# Fitting a minibinder to the helices of a fungal glutathione S-transferase

The surface this binder covers is largely helical and hydrophobic, with leucines, alanines and aromatic rings across the middle and a cluster of basic side chains at one edge. It belongs to mitochondrial glutathione S-transferase 3 from Agaricomycetes, and the binder is a 93-residue minibinder. All structures and binding outcomes here are computed, and none has been measured.

Target sequence: MPTIVVPQGFSFVLVASASTVFLNMWQHIRVNNARQAAKIDYPQMYAEKNEAASSKEAYIFNCVQRAHQNTLESLPHYLLNLFVTGLKRPYLSASLGALWLAGRIFYTIGYSSGDPKKRLTRGGYLSSAALIGLILTSTYTVYEFVVEDL

Starting binder: MSEELLEELLELFEEEGLTDVEQAVGILFFLFLNSAYRMSDDDGDIGKFLIKLFLEFMDEMDDDDDDDEEFKKLIKVMKKYIKKYLKYIKENQ

This is the structural model for those sequences.
């Protein structure tokens, strides 16, 4: 019977990866609520420049939408590096993974405040640092796997 | 041991009347603390460093009085989790 061997603690990596579904669902709900408040109909993705300039609600909609889209842009990199690091270093991977997730939540709330600078100070730097850490450790993990094949 | 910490987290959810987002943040924070604690058994200094960095991040955010109510509540919830976690670890040593 074929089996897949994972290190002890890999379940925490799986929790981190599965948690991205709830993060994205939550961000989607926030976008829908902001769209209703701004009275912007589908299929418009962002309020137009004039709308955002004349309506606080339209501006906040753009901020919430950008926070959601920015998280989706990072998600493939996050998941790839989370799993690769997790194959040899599950606790390090899960720790950085949880920091990224918490940072994305703070980032989304900070961006939604109407002051875009708060996206960085309220989680953006934390989640970026966590992602960079995952990328670096994943790259080293790939190197280790290549050496093992030689 | 992880089961007891999870039960304490669930009890905190009930005590605070948390929304779905606050519960999700609490679960993510539990994941972080448990993973970093386990890492200190194998790579001790790195796990402690990550916990220290996160605590410093939380302290800097707690000092900003002009943040919105959702953000402030989230900060309070996460600080509460840290205190319960550290108390649990001390009492079970």

Each candidate is made from, and compared with, the working design, meaning the best sequence so far.

## Along the binder's helices and loops

The first candidate pairs S35T with F57M. Once both are in the sequence, predicted affinity is far lower. In the starting binder, Ser35 on helix 2 lies against target Ala94 and Ser95, while Phe57 on helix 3 rests on target Leu126. Threonine adds a branch near the backbone and methionine gives up a ring, but the variant cannot be placed reliably on the target, and the two effects cannot be separated here.

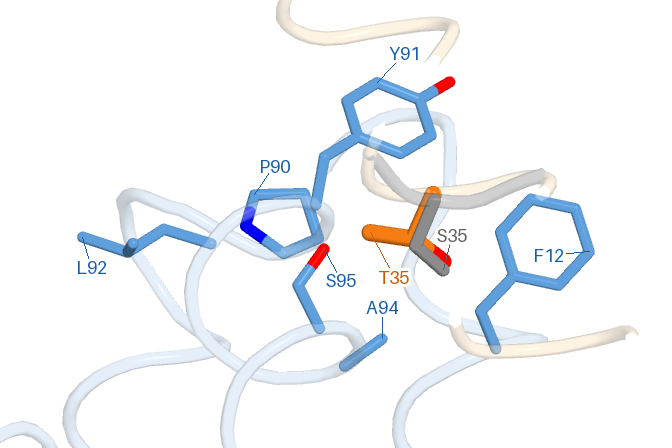
S35T overlaid on the working design's pose near target Tyr91, Ala94 and Ser95, with the old side chain gray, the new one orange and target residues blue. These views use one predicted model apiece and draw its polar contacts as dashes; the text goes by what most predictions agree on, which may be fewer bonds.

In the L53S variant, the binder's modelled hold on the target is weaker. Binder Leu53, on helix 3, has no consistent target contact, and the serine variant's placement is uncertain, so contacts don't explain the loss. Perhaps leucine supports the binder's own fold.

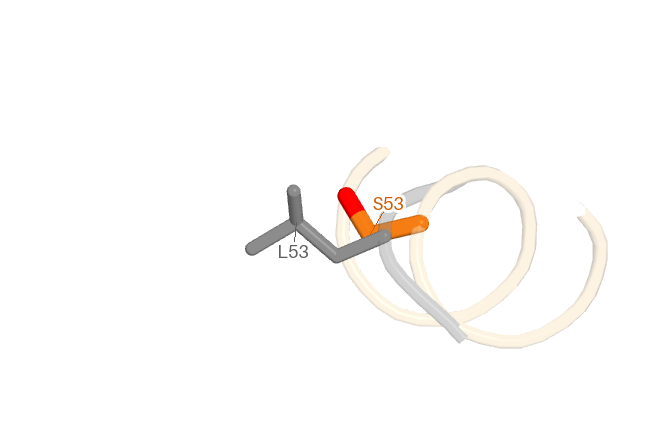
L53S, with no target residue close enough to be drawn.

Once E70L and L74G are introduced, the design is predicted to become a much weaker binder. Binder Glu70, in a loop, forms a salt bridge with target Arg30 and touches Ile109, while binder Leu74 on helix 4 meets target Phe106. No dependable complex emerges for the variant. The lost charge, the lost packing or glycine's tendency to loosen helices could each contribute.

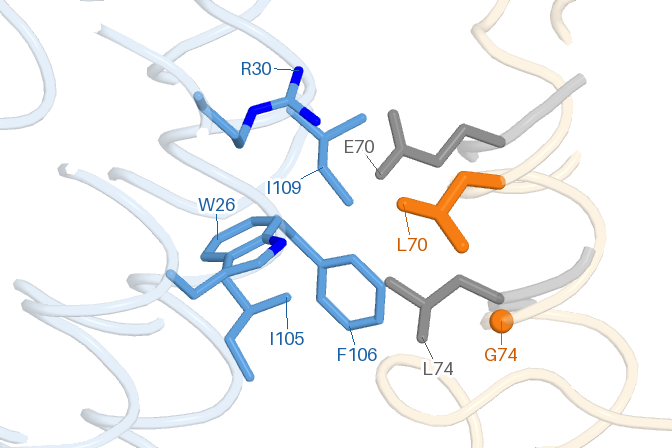
E70L and L74G beside target Arg30, Phe106 and Ile109.

With L31A, binding to the target drops, per the model. Binder Leu31 reaches from helix 2 to target Phe12, Ala16 and Ala98, bridging two stretches of the target chain. Alanine is probably too short for that, though the variant's position is too uncertain to confirm it.

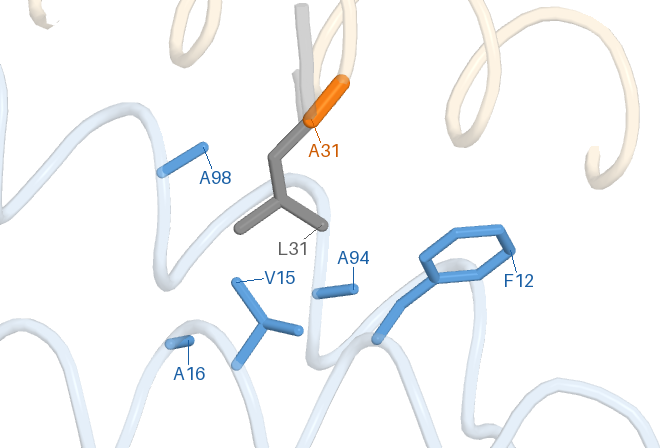
L31A near target Phe12, Ala16 and Ala98.

Once F57E is in the sequence, affinity is expected to be lower. The binder's ring covers target Leu126, whereas glutamate finds no lasting partner, plausibly because a carboxylate suits this greasy spot poorly. Elsewhere, binder Asp64 stops packing against target Arg122, and binder Arg38 picks up target Phe12.

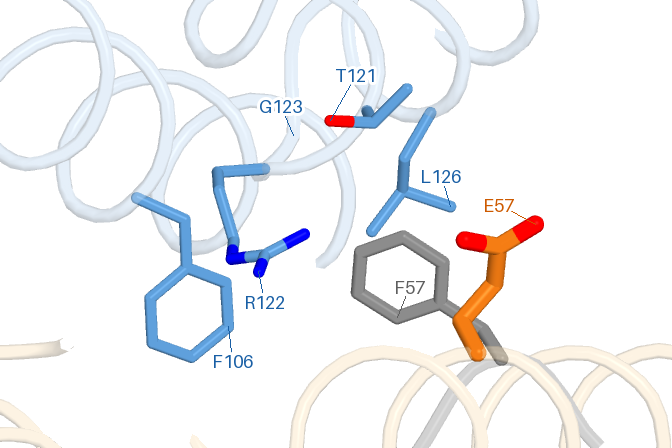
F57E near target Phe106, Arg122 and Leu126.

In the variant with R38N and M39I, the predicted hold is about the same. At the end of binder helix 2, Asn38 still leans on target Tyr91 but lacks arginine's hydrogen bond to it. In the adjoining loop, Ile39 covers target Tyr91 and Leu92 as methionine does. That preserved packing may be enough, even though binder Met61 loses target Phe106. Neither edit is kept.

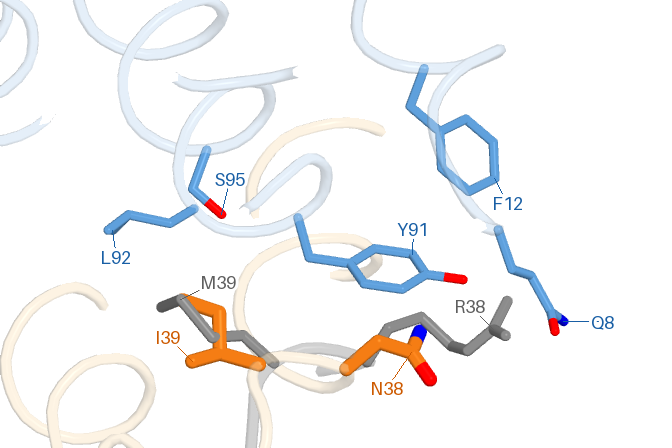
R38N and M39I beside target Phe12, Tyr91 and Leu92.

Introducing F71D makes the design a far weaker binder in the prediction. Binder Phe71 extends from the loop before helix 4 onto target Phe106, Ile109 and Arg122. The aspartate variant has no trustworthy placement, and a short, charged group likely cannot replace a ring on this mostly nonpolar patch.

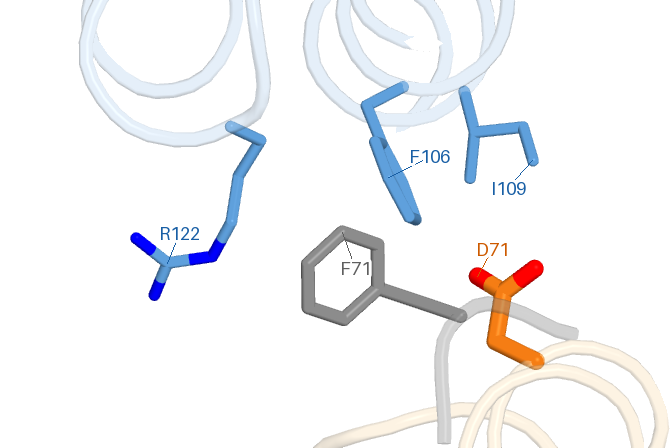
F71D overlaid on the working design's pose, with target Phe106, Ile109 and Arg122.

## The target's central helix and its basic edge

The next candidate tries V25A with A36N, and computed binding rises sharply. Both sit on binder helix 2. Val25 presses against target Ile105, whereas Ala25 only grazes Ile105 and Phe106. Binder Asn36 retains alanine's backbone hydrogen bond to target Ser95.

Nearby, binder Phe29 now settles onto target Ala102 and Phe106, and binder Arg38 trades its hydrogen bond with target Tyr91 for packing on Phe12. Binder Leu31 and Phe54 lose target Ala16 and Leu126, respectively. A smaller residue at 25 may let the helix seat differently, but neither edit is tested alone. Both enter the working design.

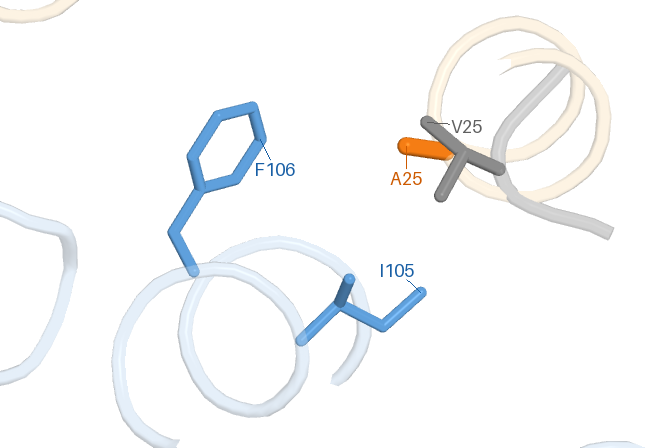
V25A facing target Ile105 and Phe106.

Once L28A and D62I are in the sequence, predicted affinity is lower. On binder helix 2, Leu28 spans target Leu101 and Ala102, while alanine reaches only Ala102. Binder Leu31 also shifts from target Phe12 to Ala16. Position 62, on binder helix 3, has no consistent target contact with either side chain. Thinner packing at 28 is a reasonable suspect, though D62I could affect the fold.

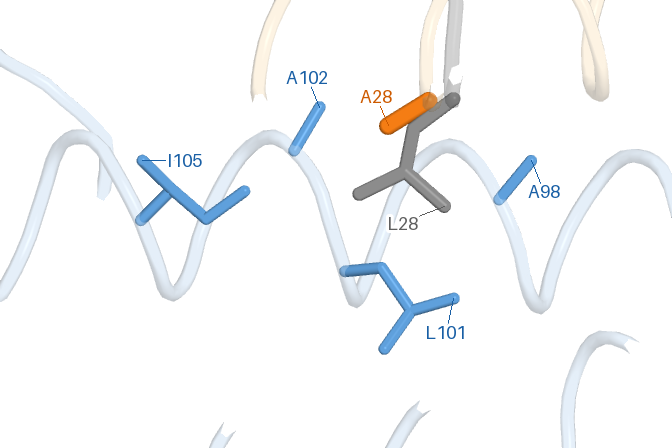
L28A near target Leu101, Ala102 and Ile105.

In the F71Y variant, the modelled hold is essentially unchanged. Binder Phe71 at this stage contacts target Ile105, Phe106 and Ile109, and tyrosine keeps only Phe106. An aromatic ring against that residue may be what matters most. The working design retains phenylalanine.

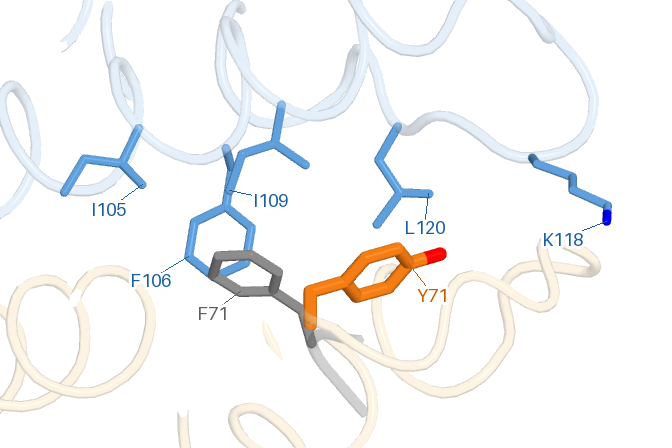
F71Y beside target Ile105, Phe106 and Ile109.

Once D64Y and L74M are introduced, the design is expected to bind more weakly. Binder Asp64, in a loop, makes a salt bridge with target Arg122, whereas tyrosine merely brushes Arg119 and Arg122. Binder Met74 meets target Phe106 more fully than leucine does, and binder Phe57 gains target Arg122. The lost charge pair may outweigh that added packing, but the edits are not separated.

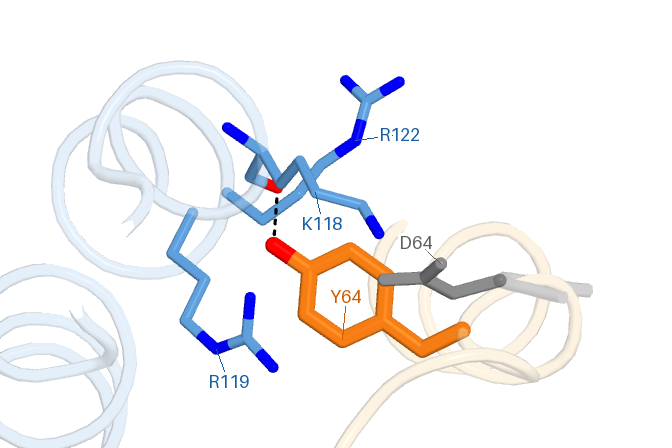
D64Y near target Lys118, Arg119 and Arg122.

## Where binder helices 2 and 3 meet the target

With L50F, binding to the target rises, per the model. On binder helix 3, Leu50 touches only target Leu96. Phenylalanine keeps that contact and extends to target Ala129 and Ala130, whose small side chains presumably leave room for a ring.

The hydrogen bond to target Ser95 passes from the backbone of binder Asn36 to that of Phe32. Binder Arg38 leaves target Phe12 and regains its bond to Tyr91, binder Asp43 meets target Arg89, and binder Met61 comes off target Arg122. L50F joins V25A and A36N in the working design.

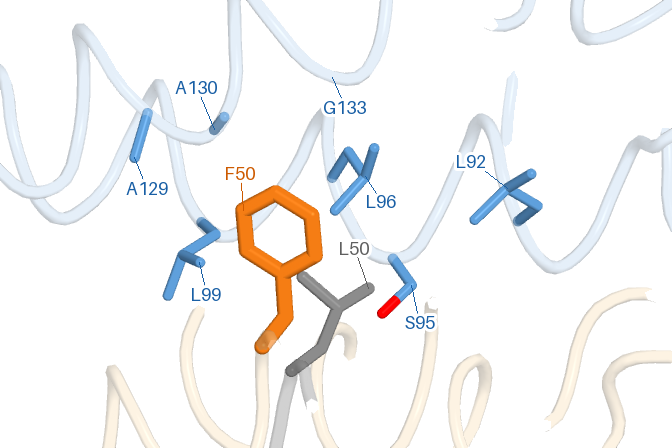
L50F among target Leu96, Ala129 and Ala130.

Once L28I is in the sequence, computed affinity is far lower. Isoleucine keeps leucine's contacts with target Leu101 and Ala102 and even adds Ala98, so local contacts don't account for the fall. Farther off, binder Phe50 loses target Ala130, binder Glu60 loses its salt bridge to target Arg122, and binder Met61 loses its backbone hydrogen bond to target Arg119. Branching next to the backbone may nudge the whole binder out of register.

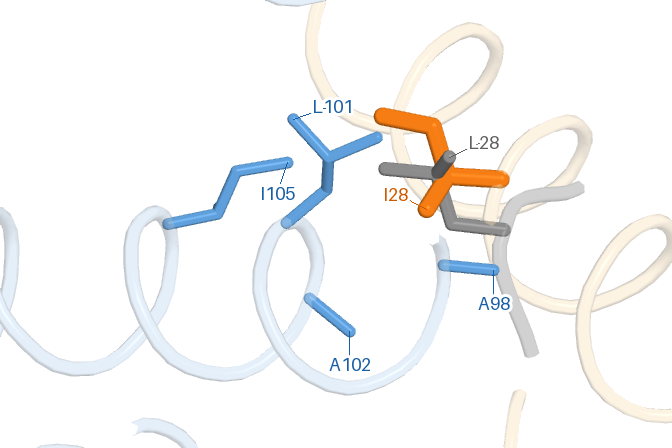
L28I beside target Ala98, Leu101 and Ala102.

In the variant with F57M alone, the predicted hold is much weaker. Binder Phe57 now nestles among target Phe106, Arg122, Gly123 and Leu126, and methionine retains only Leu126. Binder Glu60 and Met61 lose their links to target Arg122 and Arg119, respectively, although binder Met61 and Asp64 gain contacts with Arg122. Hydrophobicity alone seems insufficient where a broad, flat ring fits.

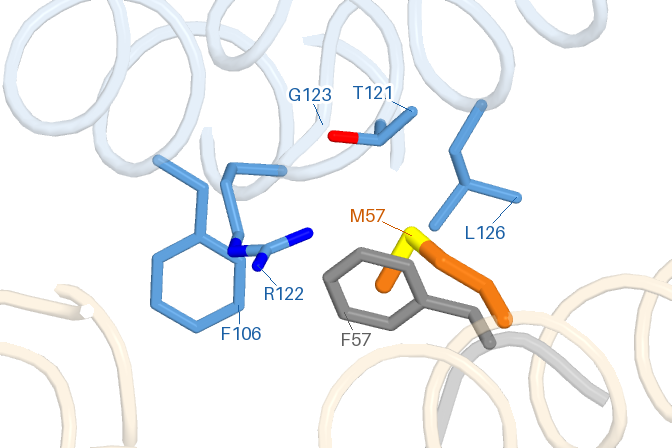
F57M among target Phe106, Arg122, Gly123 and Leu126.

Once N36F is introduced, the design becomes a far weaker binder in the model. Binder Asn36 only skims target Ser95, and the phenylalanine variant yields no reliable complex. Light contact need not mean spare room: the backbone runs close to the target here, so a ring probably crowds it.

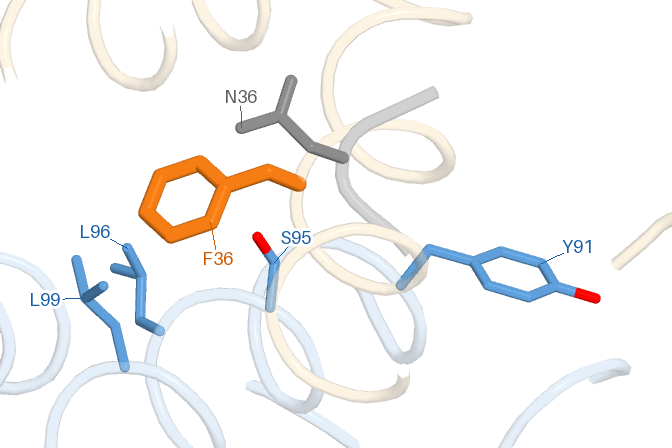
N36F overlaid on the working design's pose, with target Tyr91, Ser95 and Leu96.

Trying F50R sends predicted binding steeply down. Binder Phe50 lies on target Leu96, Ala129 and Ala130, none of which offers a partner for a positive charge. The arginine variant cannot be placed with confidence, and the cost of burying its charge is a likely reason.

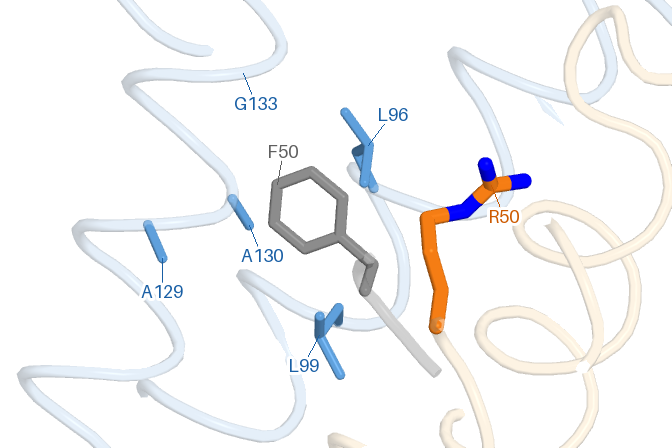
F50R overlaid on the working design's pose, with target Leu96, Ala129 and Ala130.

With F71T in the sequence, affinity is expected to be lower. Binder Phe71 covers target Ile105, Phe106 and Ile109, while threonine scarcely reaches Ile109. Binder Glu60 and Met61 again lose their links to target Arg122 and Arg119. Taken with the aspartate and tyrosine results, this suggests the position needs an aromatic ring.

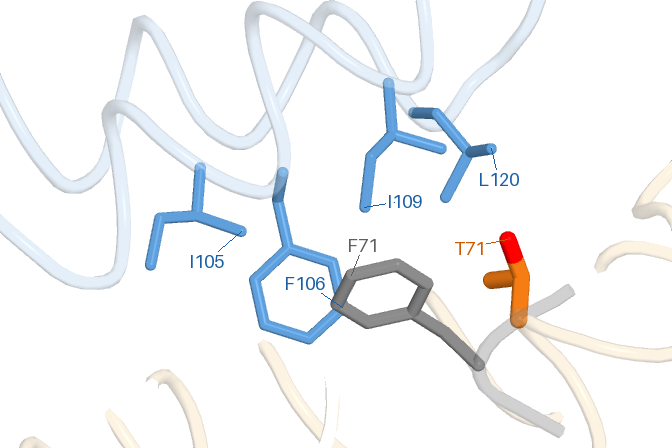
F71T near target Ile105, Phe106 and Ile109.

## The interface as a whole

The best design carries V25A, A36N and L50F. It is predicted to bind far better than the start, and its interface is modelled with confidence.

Final binder: MSEELLEELLELFEEEGLTDVEQAAGILFFLFLNSNYRMSDDDGDIGKFFIKLFLEFMDEMDDDDDDDEEFKKLIKVMKKYIKKYLKYIKENQ

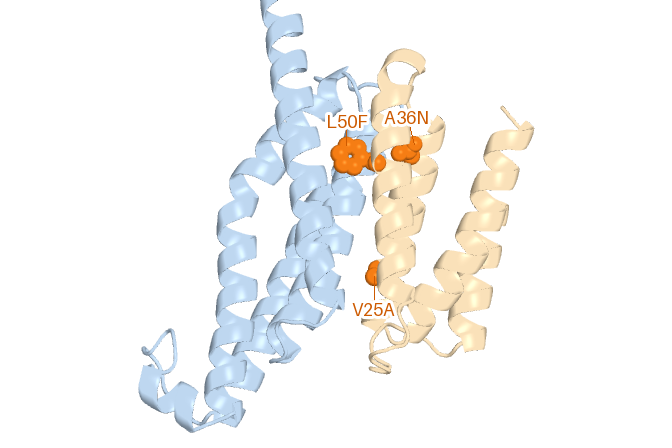
The final complex, with the target pale blue, the binder pale orange and the side chains changed by V25A, A36N and L50F as orange spheres.

The predictions favor a closely fitted hydrophobic face. On binder helix 2, that means leucines at 28 and 31, with Phe29 and Phe32 lying along the target's central helix, and Ala25 and Asn36 as a pair. Helix 3 does best with Phe50 over target Leu96, Ala129 and Ala130, and Phe57 beside target Gly123 and Leu126. Binder position 71 takes phenylalanine or tyrosine against target Phe106.

At the edges, the modelled interface pairs binder Asp43, Glu60 and Asp68 with target Arg89, Arg122 and Lys118, respectively, while binder positions 38 and 39 tolerate some change. The predictions argue against charged replacements for the binder's rings at 50, 57 and 71, small residues at 31 or 53, and a bulky ring at 36. They also disfavor swaps that look conservative but alter shape, such as isoleucine at 28 or methionine at 57.